# Interface edits in a minibinder against ADR293C-Ap

## The starting interface

The starting design was a helical minibinder of 93 residues, modelled against ADR293C-Ap from Saccharomycetaceae.

Target sequence: MSAAVQRIKAKEDKLKALKSQCEELDAKYNHLCSKFGIELTPQALNEQNIKKLKLYNELRDTGLRMVQVVADEKQCRLKDVFDEMGFEMND

Starting binder sequence: QDIKELLKAIKMLIKLLKKFAKKSDPKTKKYLKMLAKLLEALYEIMKSNGSESKKFKEIIKIFIPEIIKLLKKISGGDPDAEKILKYLEKIIQ

This is the structural model for those sequences.
């Protein structure tokens, strides 16, 4: 059996093992979901997490724009507004 | 152009922000508290700055609708909050 044929067979065996591992993990995942009554798909959970992240970004962006307005009105730095209010910009 | 209506709207938004901050996860709570404190600062500036209130009134009119929109996303299922938010939308139109 040539060296090239032996390399192809080894890759085919590895691919078959990886596919079997994926099938086993999928079965364990489905079993656990059924056992605990989880009805959300991984896609639905990911979409829920994306919505939460978007909400955090919108809240932060709105707050930072308001800090700039207050700083402009008081003619001070953004840091001065955060210090006056007791908030850390990086928290 | 009614400064009194804007001041009332700001006070109602502060109350809602604090209400939802109590119910929220730590990260969301932090930003809701920050928005509430910033609105308190803007309220005091507008209340005390009679001759400058026109310019500040227009700036605040930009943020009130944005905060209402954010609170609607957070408030899903709270009928009292949604009633207040609907009323506030009418005031600022």
């Amino acid at each position: 059996m040539s060296a090239a044929v032996q390399r192809i067979k080894a890759k085919e065996d590895k691919l078959k093992a990886l596919k079997s591992q994926c099938e086993e993990l999928d079965a364990k995942y489905n079993h656990l979901c059924s056992k605990f009554g989880i009805e959300l798909t991984p896609q639905a959970l990911n979409e829920q997490n994306i919505k939460k992240l978007k909400l955090y970004n919108e809240l932060r962006d709105t707050g930072l724009r308001m800090v700039q307005v207050v700083a402009d009105e008081k003619q001070c730095r953004l840091k001065d507004v955060f210090d006056e209010m007791g908030f850390e910009m990086n928290d | 152009q009614d400064i009194k209506e804007l001041l009332k709207a700001i006070k109602m938004l502060i109350k809602l922000l604090k209400k939802f901050a109590k119910k929220s996860d730590p990260k969301t709570k932090k930003y809701l508290k920050m928005l509430a404190k910033l609105l308190e600062a803007l309220y005091e500036i507008m209340k005390s700055n009679g001759s400058e209130s026109k310019k500040f009134k227009e700036i605040i009119k930009i943020f009130i609708p944005e905060i209402i929109k954010l609170l609607k996303k957070i408030s899903g299922g709270d009928p009292d909050a949604e009633k207040i938010l609907k009323y506030l939308e009418k005031i600022i139109q």

The binder laid helices 2 and 3 across a largely helical site. From helix 2, M34, L35, L38, L39 and L42 covered a mostly nonpolar patch formed by target T62, G63, M66, V67, V70, F82, M85 and F87. Helix 3 placed F63 and I67 against target M66 and L70 against target L59, while E66 and K73 formed salt bridges with target R65 and E58, respectively. At opposite ends, D25 hydrogen-bonded to target Y56 and N49 to target E73.

All structures and outcomes here came from computation, not from an assay. In each round, a script edited the best design so far, called the incumbent, and the variant was compared with it. Residues belong to the binder unless marked as the target's.

## Helix 3 and the rim

In round 1, with K33M+L70T, predicted binding held steady. Position 33 only grazed target F87, whether as lysine or methionine. The shorter threonine at 70 kept contact with target L59 but lost target E58 and T62. New contacts, including a hydrogen bond from E66 to target T62, may have compensated. Neither edit was kept.

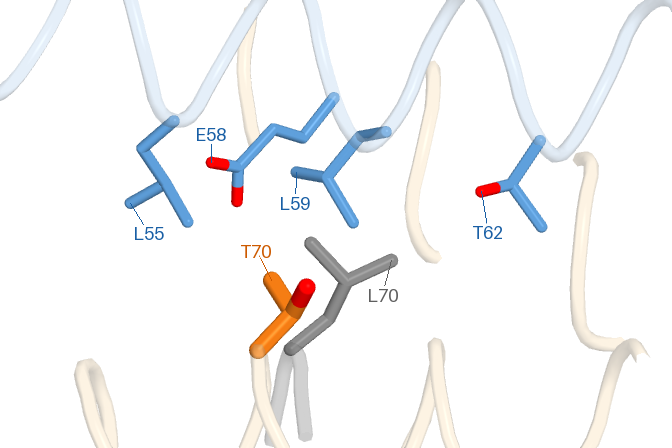
L70T beside target L55, E58, L59 and T62, with the old side chain gray, the new one orange and target residues blue. Throughout, dashed lines are the polar contacts of just the one model drawn; only those that persist from model to model count as bonds in the text.

For the F63Q variant of round 2, the modelled interface bound no differently. The phenyl ring had spanned target R65, M66 and V69, whereas glutamine reached only target M66, and the E66 salt bridge disappeared. L42 and I45 gained contacts, perhaps offsetting these losses. The incumbent stayed.

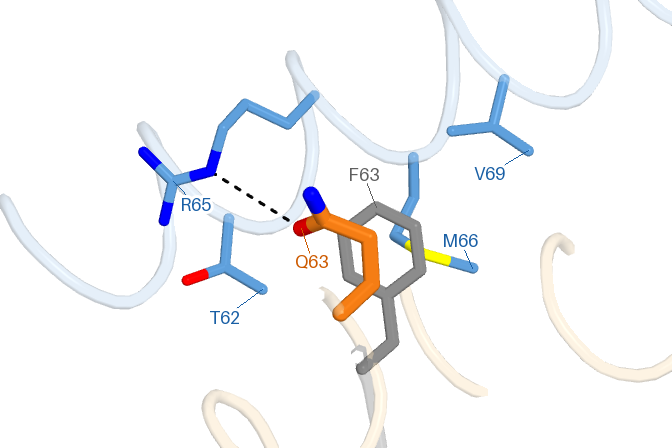
F63Q with target T62, R65, M66 and V69.

In round 3, K27D yielded a binder predicted to grip the target about as firmly as the incumbent. Aspartate lay against target Y56 as lysine had, so this rim contact appeared indifferent to the sign of the charge. The edit was dropped.

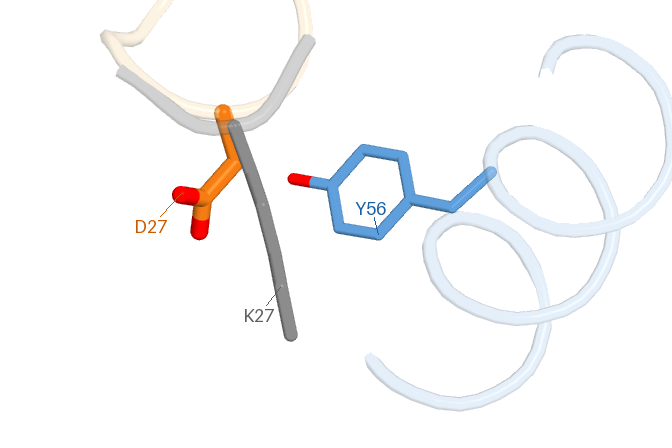
K27D next to target Y56.

## The central faces of helices 2 and 3

The result for Y31F+L38H in round 4 was far poorer predicted binding. Y31 had rested on target L59 and R60, and L38 among target G63, M66, V67 and M85. The variant could not be placed reliably, leaving its contacts unknown. A polar imidazole in that nonpolar patch was a plausible cause, but this round could not separate the edits. Both were discarded.

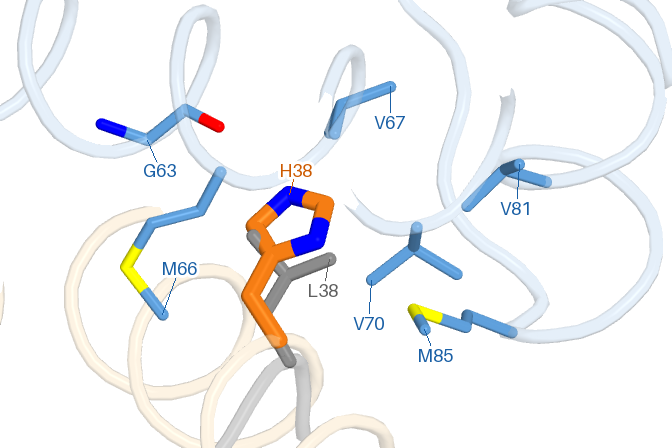
L38H, with the variant laid onto the earlier design's pose, among target G63, M66, V67, V70, V81 and M85.

In round 5, with L38F alone, predicted binding weakened. Again, no dependable binding arrangement emerged. Phenylalanine is hydrophobic like leucine but larger and more rigid, which suggested that room was limited opposite target G63 and M66. The incumbent was retained.

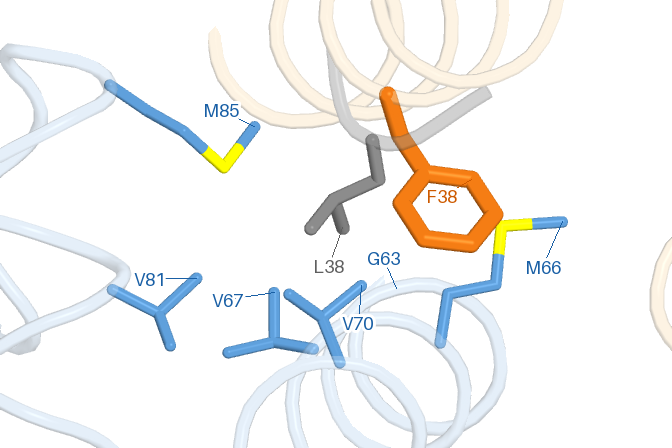
L38F among target G63, M66, V67, V70, V81 and M85.

For the S48E+F56L+F63Q variant of round 6, computed binding was essentially unchanged. Position 48 made no lasting target contact in either form. L56 kept the contact with target E73 but lost target V69, and Q63 again touched only target M66. L42 now reached target M66 and V69, possibly covering for the two missing rings. The variant was set aside.

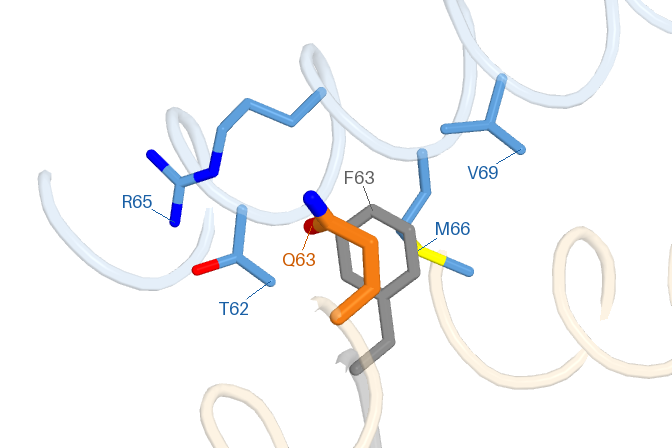
F63Q facing target T62, R65, M66 and V69.

In round 7, L38A yielded a binder predicted to hold the target more firmly. Alanine retained target M66 but gave up target G63, V67 and M85, while A41 gained target V70 and K30 gained target F87. Together with the histidine and phenylalanine results, this suggested that a small side chain let helix 2 settle better against the target, even though the residue itself touched less. This variant became the incumbent.

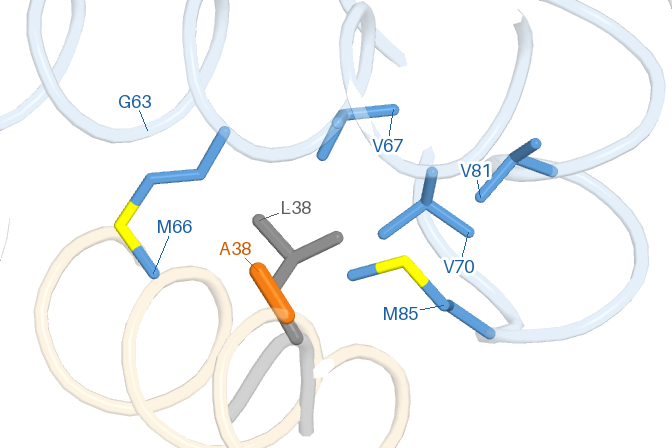
L38A among target G63, M66, V67, V70, V81 and M85.

The outcome of L35Y in round 8 was no appreciable change in predicted binding. Tyrosine kept leucine's contacts with target T62 and G63, added target L59 and M66, and hydrogen-bonded to the backbone of target L59. However, A38 lost target M66 and I74 lost target L55, so the ring may have gained at the expense of other residues. It was not adopted.

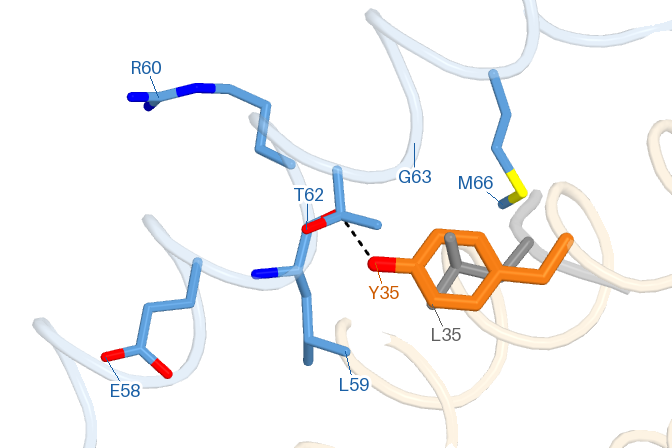
L35Y with target E58, L59, R60, T62, G63 and M66.

## The polar edges

In round 9, with Y31F+E66D, modelled binding stayed level. F31 lay against target L59 and R60 just as tyrosine had, and D66 preserved the salt bridge to target R65. The hydroxyl at 31 thus seemed dispensable, which pointed to L38H as the likelier cause of the loss in round 4. The incumbent stayed.

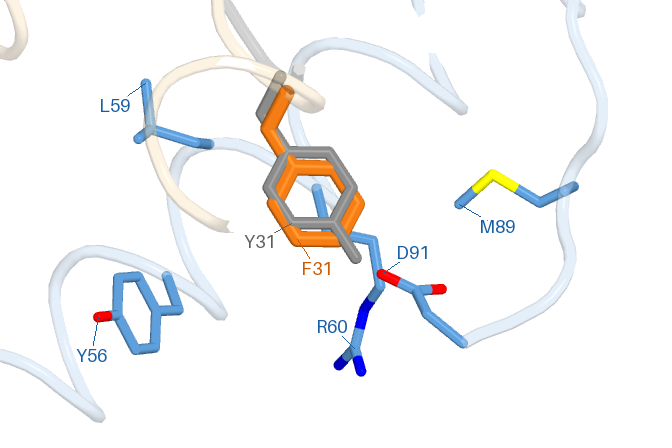
Y31F near target Y56, L59, R60, M89 and D91.

For E66D alone, in round 10, the interface was predicted to bind much as before. Although one methylene shorter, aspartate still paired with target R65, presumably because the long, flexible arginine could meet either acid. The edit was not kept.

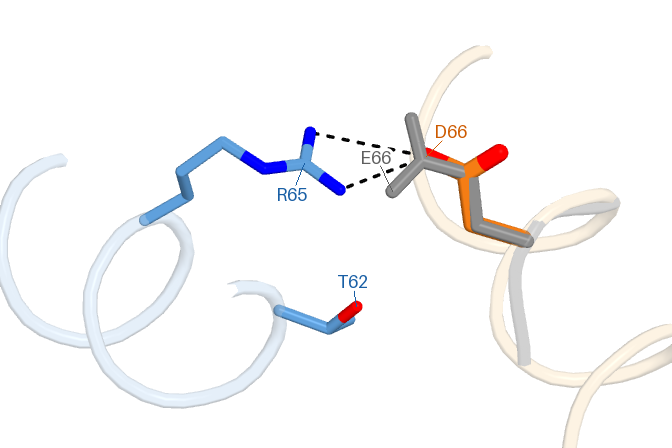
E66D beside target T62 and R65.

In round 11, K69R yielded a binder with about the same predicted grip as the incumbent. Lysine had made no consistent target contact, whereas arginine formed a salt bridge with target E58. K30 and Y31 also gained polar contacts with target D91. Such edge interactions may add little because water competes for the same groups. The variant was dropped.

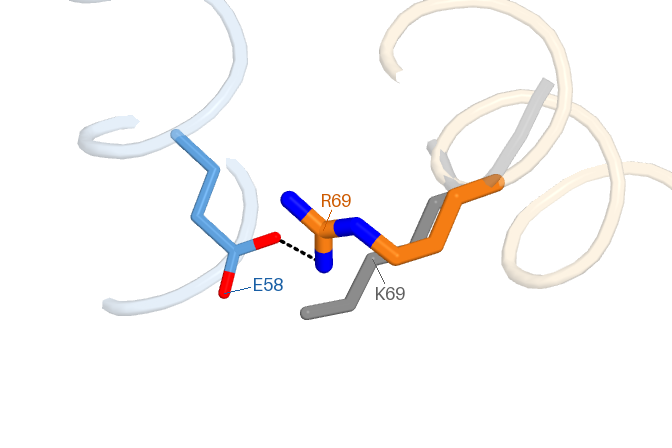
K69R and target E58.

## Helix 2 and its neighbours around target M66 and M85

The result for L39W+I45E+F63W in round 12 was largely unaffected predicted binding. W39 stayed on target M66, and W63 added target T62 to the contacts phenylalanine had made. Position 45 exchanged a nonpolar contact with target V70 for a salt bridge with target K74, while D25 lost its hydrogen bond to target Y56. There seemed to be room for both tryptophans, but the variant was not carried forward.

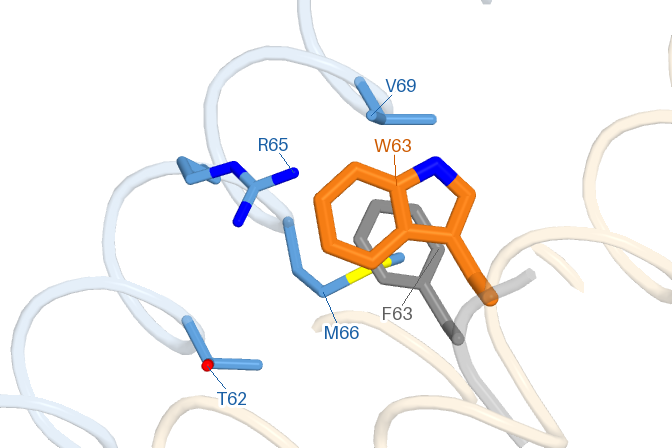
F63W against target T62, R65, M66 and V69.

In round 13, with K37Y+I45M+I67K, predicted binding weakened sharply. In the incumbent, K37 had touched target M85 and F87 and hydrogen-bonded to the backbone of target M85, I45 had met target V70, and I67 had met target M66. The variant's placement was too uncertain to give new contacts. Burying a lysine beside the methionine could have been costly, although no edit was isolated. All three were discarded.

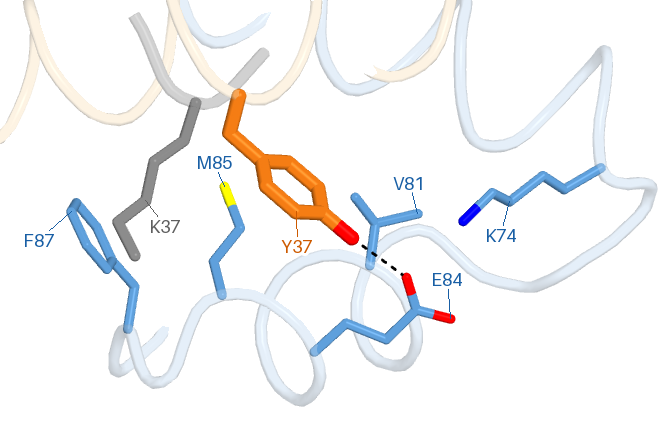
K37Y near target K74, V81, E84, M85 and F87.

For the L35I+K37L variant of round 14, the interface was predicted to bind better. Isoleucine kept target T62 and traded target G63 for target L59 and M66. Leucine at 37 lost the backbone hydrogen bond and target F87 but stayed against target M85, and M34 gained target R60. Better nonpolar contact with the two methionines might explain the gain, though it belonged to the pair of edits. The variant became the incumbent.

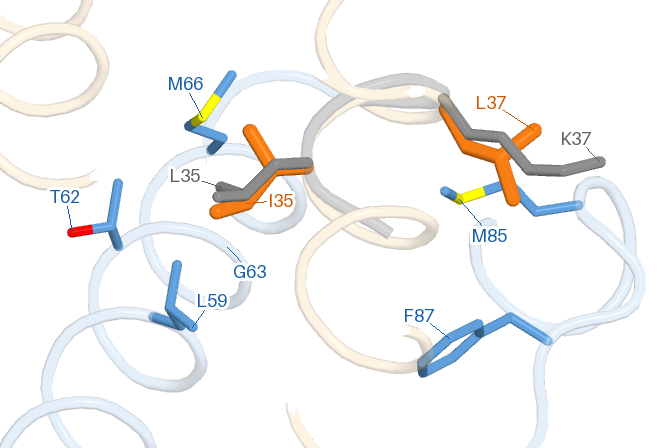
L35I and K37L with target L59, T62, G63, M66, M85 and F87.

In round 15, L37K+F63Q yielded a binder predicted to grip less firmly than the incumbent. The restored lysine recovered its backbone hydrogen bond to target M85, and Q63 hydrogen-bonded to target R65, but Q63 lost target V69 and I35 lost target L59 and M66. Because F63Q had been neutral in earlier designs, losing L37 was the likelier cause, though this remained an inference. The incumbent was retained.

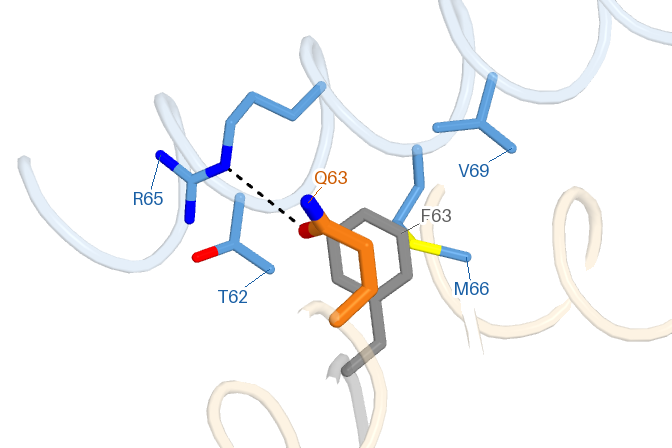
F63Q alongside target T62, R65, M66 and V69.

The outcome of L39F in round 16 was predicted binding on a par with the incumbent's. Phenylalanine met target M66 as leucine had, and nothing else shifted. Unlike neighbouring position 38, this site appeared to accept a ring, though without benefit. The edit was dropped.

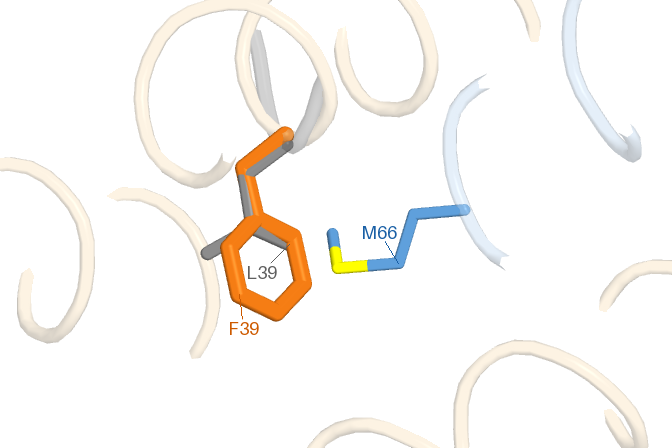
L39F against target M66.

## Helix 3 and the outer surface of helix 2

In round 17, with K29R+A36K+F56L, predicted binding improved. Positions 29 and 36 had no persistent target contact before or after. F56 had by now only brushed target V69 and E73, whereas L56 rested against target E73, and I45 gained target K74. These small shifts did not clearly explain the gain, and F56L had been part of a neutral variant in round 6. All three edits passed into the new incumbent.

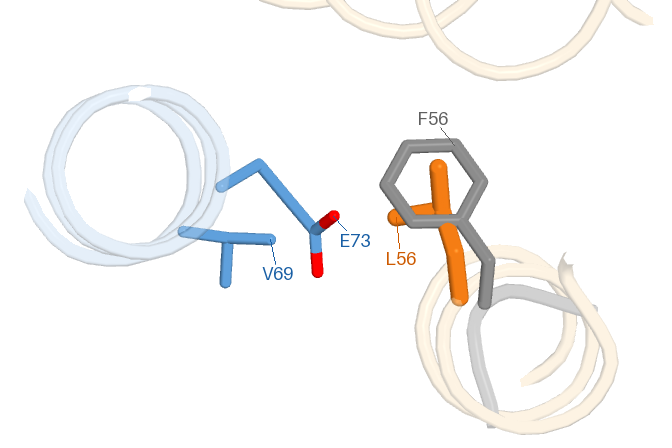
F56L beside target V69 and E73.

For the E66H+L70Q variant of round 18, computed binding was about the same. Histidine abandoned the salt bridge with target R65. Glutamine stayed against target E58 and L59 and formed hydrogen bonds to target T62 and the backbone of target E58. These may have balanced the missing bridge, or the bridge may have contributed little. Neither edit was kept.

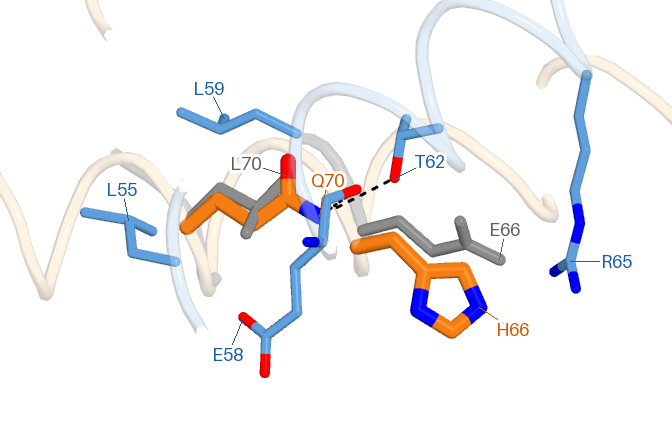
L70Q and E66H with target L55, E58, L59, T62 and R65.

In round 19, F63E+D80E yielded a binder predicted to hold the target about equally well. E63 gave up the ring's nonpolar contacts and took over the salt bridge to target R65 from E66, while I35 lost target L59 and M66. Position 80, in helix 4, stayed clear of the target. The contacts did not explain why these losses cost so little, and the incumbent stayed.

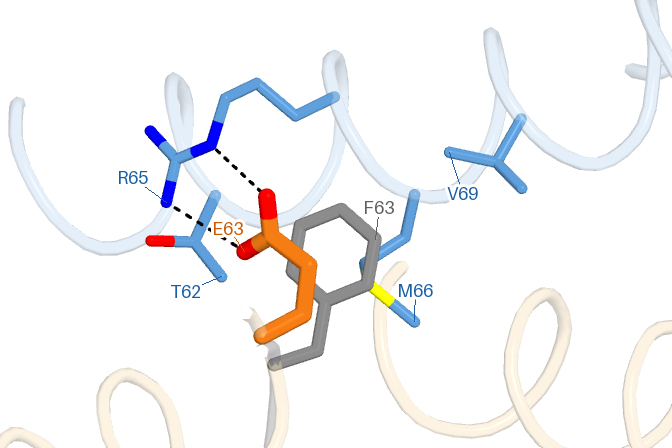
F63E facing target T62, R65, M66 and V69.

## The final interface

The best design was the round 17 variant, carrying K29R+L35I+A36K+K37L+L38A+F56L. It was predicted to bind far better than the starting design, and its interface was modelled with confidence.

Final binder sequence: QDIKELLKAIKMLIKLLKKFAKKSDPKTRKYLKMIKLALEALYEIMKSNGSESKKLKEIIKIFIPEIIKLLKKISGGDPDAEKILKYLEKIIQ

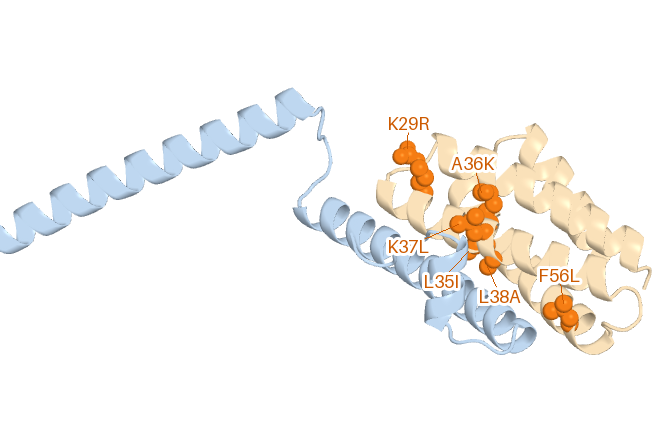
The final complex, with the target pale blue, the binder pale orange and side chains that differ from the start as orange spheres.

## What the target favors

The predictions favored a close-fitting nonpolar face on helix 2, centred on target M66. The clearest preference was for a small residue at 38, where alanine alone improved on leucine. Aliphatic I35, against target L59, T62 and M66, and L37, against target M85, were favored as a pair. M34 reached broadly from target R60 to target F82, F87 and M89, while A41 and L42 covered target V70, although none of these three was edited. Position 31 accepted either tyrosine or phenylalanine, and position 39 accepted larger hydrophobic side chains.

Helix 3 was more permissive. Neutral variants carried aromatic, polar or acidic residues at 63 and polar residues at 70. Leucine at 56 was favored only together with R29 and K36. Additional salt bridges and hydrogen bonds around target E58, K74 and D91 brought no clear predicted gain.

The predictions argued against a ring at 38 and, less certainly, against lysine or tyrosine at 37 and a charge at 67, since those appeared only in combined edits. Overall, they favored side chains sized to fit the nonpolar centre over those that simply made more contacts.